# Designing a minibinder for Tn916 excisionase

The target is the excisionase of transposon Tn916, from Streptococcus agalactiae serotype V.

Target sequence: MKQTDIPIWERYTLTIEEASKYFRIGENKLRRLAEENKNANWLIMNGNRIQIKRKQFEKIIDTLDAI

Starting binder: HLSPMQILRRERRKLVRRVRRKMRRVRRLKAKGLMKKARRLARRVLKRLTRKLDKAGRRALRKAKAAGDDEAYQKAALFTSLIRFNLEDAIMNY

All structures and binding outcomes here come from computed models of the complex, not from measurements.

## 1. K75V/F79Y

In the starting binder, our first baseline, K75 rests against target T63 and F79 against target L64. Does the K75V/F79Y variant hold the target more tightly?

Result: Seemingly yes; its predicted grip is far tighter, and it becomes the baseline. V75 meets target I60, while Y79 keeps the L64 contact and hydrogen-bonds to target D65. Both the nonpolar packing and the added hydroxyl may help.

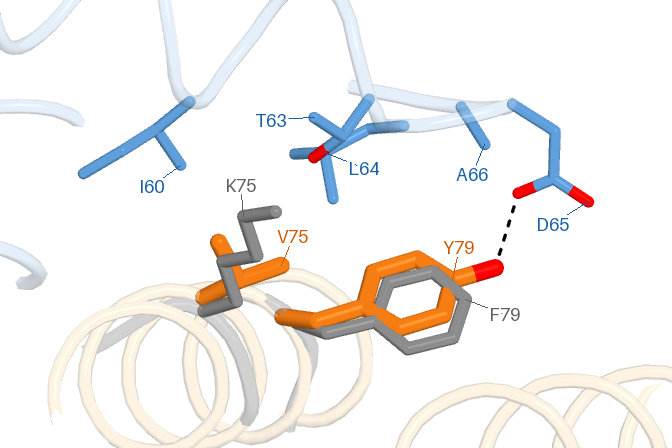
K75V/F79Y near target I60, L64 and D65, with old side chains gray, new ones orange and target residues blue. In every panel, a dashed line is a polar contact in that particular model; some don't hold up in repeat predictions, and the text doesn't count them.

## 2. M5H/F85V

Binder M5 grazes target L64, and F85 lies against target K29 and R32. Compared with the baseline, does M5H/F85V improve binding?

Result: Yes, predicted binding improves slightly, and both edits stay. H5 grazes target T63, and V85 keeps the ring's partners, suggesting a smaller side chain suffices. Binder R12 reaches target A66, and R13 replaces R9 in a salt bridge to target D65.

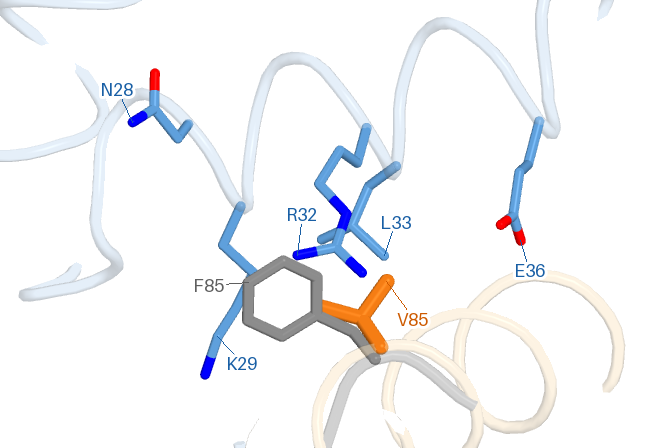
F85V beside target K29 and R32.

## 3. L82I/N93S

Binder L82 touches target L33 and I67, while N93 has no lasting contact. With L82I/N93S, would the complex be more or less stable?

Result: More stable, by prediction, so this is the new baseline. I82 has the same partners and S93 has none. Isoleucine's branching may suit this nonpolar patch, but the contacts do not explain the gain.

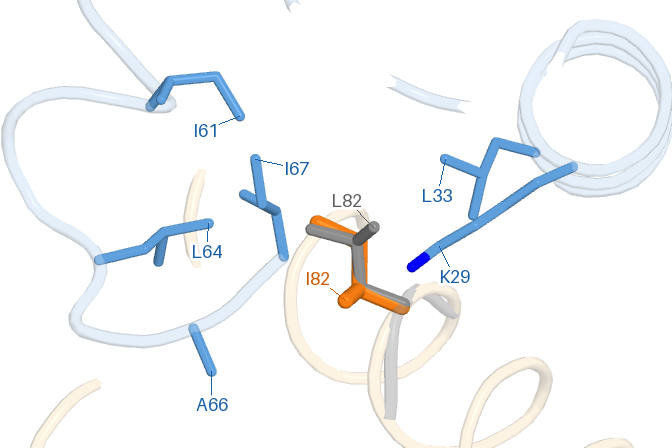
L82I beside target L33 and I67.

## 4. R12V/S81H

Binder R12 forms a salt bridge with target D65 and touches A66; binder S81 hydrogen-bonds to target E36 and N37. Would binding suffer with R12V/S81H?

Result: Yes, predicted binding suffers greatly, and the baseline stands. The binder cannot be placed reliably on the target. Histidine may be too bulky for serine's site, and valine cannot form arginine's salt bridge.

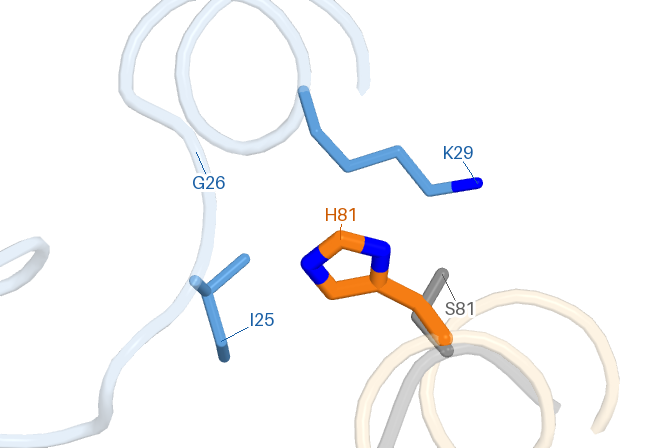
S81H, with the old binder overlaid on the new pose, near target I25, G26 and K29.

## 5. Y79V/S81V

Binder Y79 contacts target L64 and D65, and S81 bonds to target E36 and N37. Does Y79V/S81V grip the target more tightly?

Result: Seemingly not; its modelled grip loosens sharply, and the variant is dropped. V79 only brushes target L64, V81 leans on target L33 and E36, and binder R9 and R12 lose contacts. Removing both hydroxyls, and their hydrogen bonds, probably contributes.

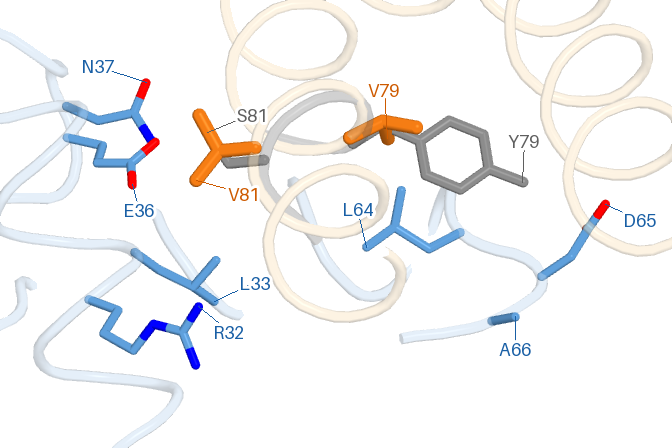
Y79V/S81V with target E36, N37, L64 and D65.

## 6. L78F/V85D

Binder L78 nestles among target L33, W42, F57 and I60, while V85 touches target K29 and R32. Does L78F/V85D bind better than the baseline?

Result: No, predicted binding declines steeply, so neither edit stays. F78 additionally reaches target I61 and L64, and D85 forms salt bridges with target K29 and R32, but binder R9 and R12 lose contacts. The ring may crowd its pocket, or aspartate may pay heavily to shed water.

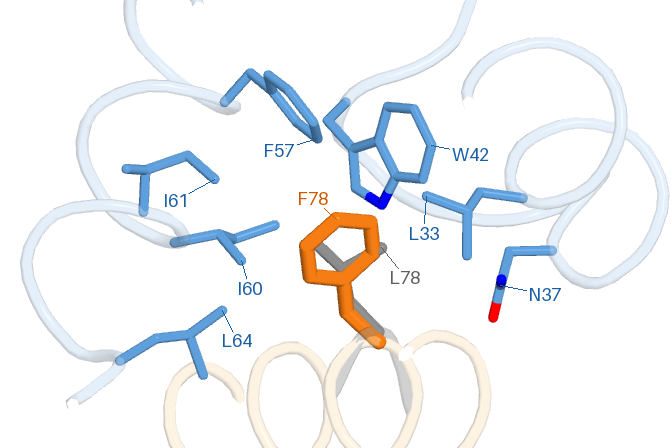
L78F among target L33, W42, F57 and I60.

## 7. R12N/Y79H

Binder R12 engages target D65 and A66, and Y79 engages target L64 and D65. Would R12N/Y79H make the complex more or less stable?

Result: Less stable in the model, so the baseline remains. N12 has no steady partner, and H79 touches target L64 without bonding to D65. A weaker hold on that aspartate is a plausible cause.

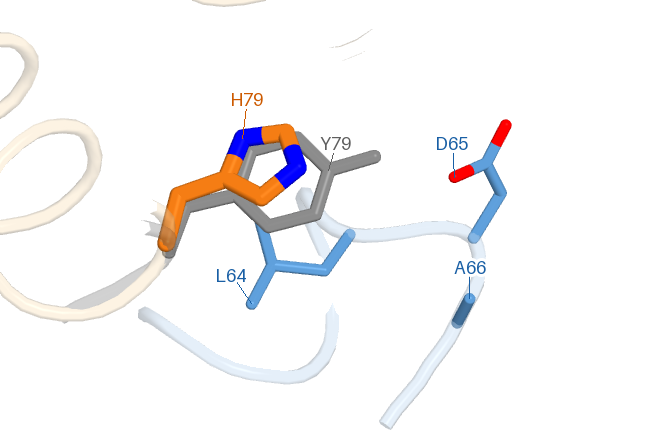
Y79H beside target L64 and D65.

## 8. R58K/V85I

Binder R58 makes no lasting contact, and V85 rests on target K29 and R32. If R58K/V85I were made, would binding suffer?

Result: No, it is expected to hold steady, and the baseline is unchanged. K58 also lacks a partner, while I85 adds target L33. Position 85 seems to accept several nonpolar sizes.

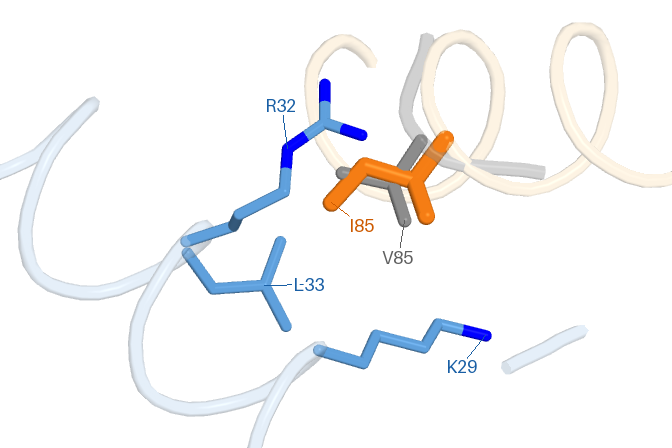
V85I near target K29, R32 and L33.

## 9. Y79M/E88R

Binder Y79 contacts target L64 and D65, and E88 forms a salt bridge with target R32. Does Y79M/E88R hold on more tightly?

Result: Seemingly not; its predicted grip stays similar, and the edits are set aside. M79 keeps only target L64, and R88 puts positive charge near target R32. These changes look unfavorable, leaving the even outcome unexplained.

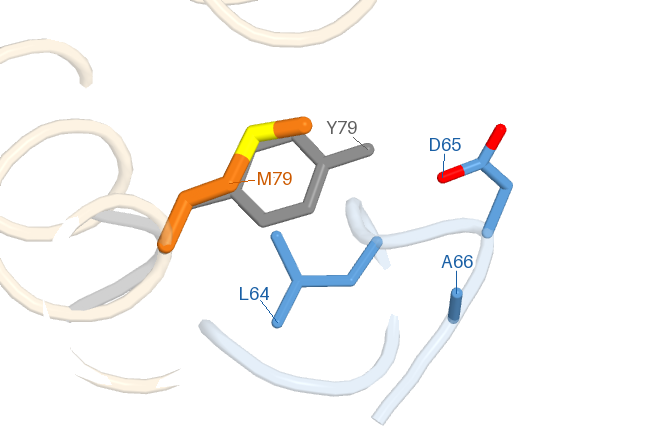
Y79M beside target L64, D65 and A66.

## 10. E71K/N86V

Binder E71 forms a salt bridge with target K59, and N86 hydrogen-bonds to target K29 and the I67 backbone. Does E71K/N86V improve on the baseline's binding?

Result: No, computed binding falls sharply, and the variant is discarded. K71 only skims target K59 and T63, and V86 has no steady contact. Either the charge reversal or the lost hydrogen bonds could be responsible.

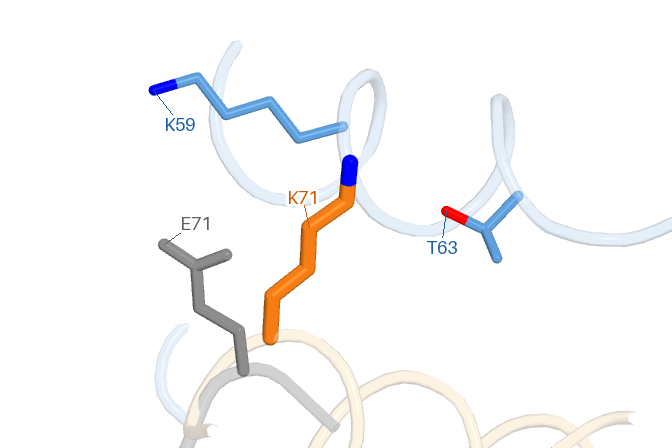
E71K near target K59 and T63.

## 11. L78M/S81R

Binder L78 occupies the pocket around target W42 and F57, and S81 bonds to target E36 and N37. With L78M/S81R, would the complex be more or less stable?

Result: Far less stable, as predicted by the model, so the baseline stays. No reliable binding arrangement emerges. Every larger replacement for S81 accompanies a steep decline, hinting at limited room, though each comes with another edit.

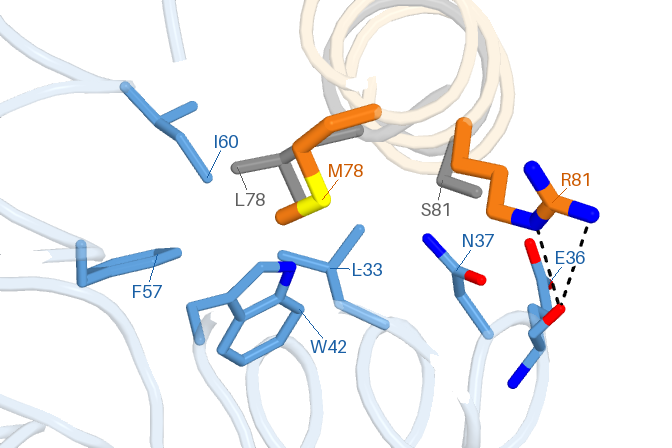
L78M/S81R with target E36, N37, W42 and F57.

## 12. Q6E/A38V

Binder Q6, in helix 1, and A38, in helix 2, have no steady target contacts. Would Q6E/A38V hurt binding?

Result: No, predicted binding actually improves slightly, making this the baseline. Neither new residue gains a partner, and binder R12 loses its salt bridge to target D65. The contacts offer no explanation.

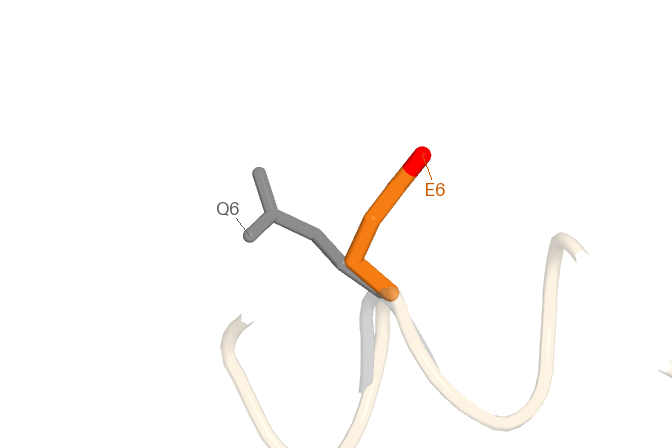
Q6E, with no target residue close enough to draw.

## 13. V38I/Y79L

Binder V38 has no lasting partner, while Y79 contacts target L64 and D65. Does V38I/Y79L cling more tightly?

Result: Seemingly not; its modelled grip loosens, and neither edit is kept. I38 remains out of contact, and L79 touches only target L64. Binder R12 regains its salt bridge, but the lost tyrosine hydrogen bond and reduced packing by binder R9 and R12 may outweigh that.

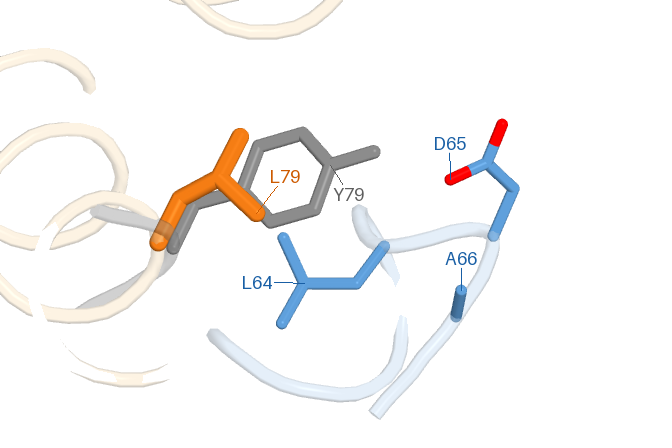
Y79L beside target L64 and D65.

## 14. Y79M/E88R

This pair returns on the baseline carrying Q6E/A38V. Binder Y79 contacts target L64 and D65, while E88 pairs with target R32 and lies near the target's like-charged E36. Does Y79M/E88R improve binding here?

Result: No, predicted binding declines, and the baseline stands. M79 again lacks the bond to target D65, and R88 sits near target R32. Both may be costly, but their tolerance in variant 9 suggests the penalty depends on context or is uncertain.

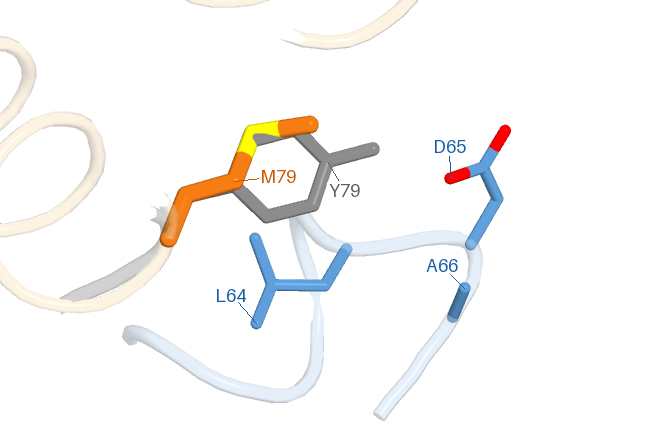
Y79M near target L64, D65 and A66.

## What this target wants

The best design is variant 12, which carries K75V/F79Y, M5H/F85V, L82I/N93S and Q6E/A38V. It is predicted to bind far better than the start, with a confidently modelled interface.

Final binder: HLSPHEILRRERRKLVRRVRRKMRRVRRLKAKGLMKKVRRLARRVLKRLTRKLDKAGRRALRKAKAAGDDEAYQVAALYTSIIRVNLEDAIMSY

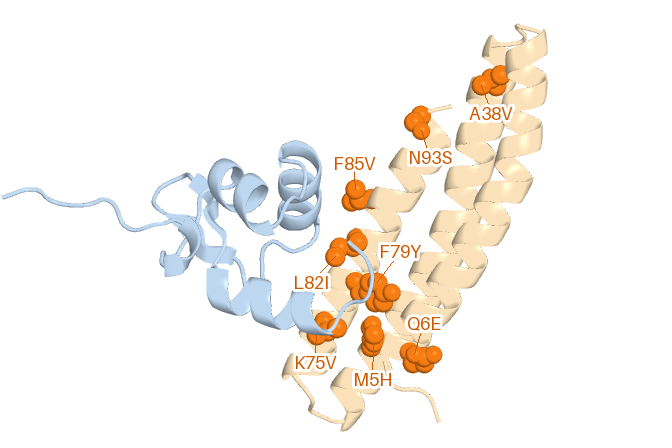
The final complex, with the target pale blue, the binder pale orange and side chains changed from the start as orange spheres.

The predictions favor a nonpolar stripe along binder helix 3: V75 against target I60, L78 in the pocket of target L33, W42, F57 and I60, and I82 against target L33 and I67. Valine or isoleucine suits binder position 85.

Around that stripe, they favor matched polar groups: Y79 bonding to target D65, a small S81 to target E36 and N37, and N86 to target K29 and the I67 backbone. Acidic E71 pairs with target K59, and E88 and D89 with target R32. Binder R84 and R9 pair with target E36 and D65, respectively.

The predictions discourage enlarging binder S81, combining an aromatic residue at 78 with an acid at 85, or removing the polar contacts at 71 and 86 together. Replacing Y79 never accompanies a gain. Because all edits come in pairs, these single-position preferences remain inferences.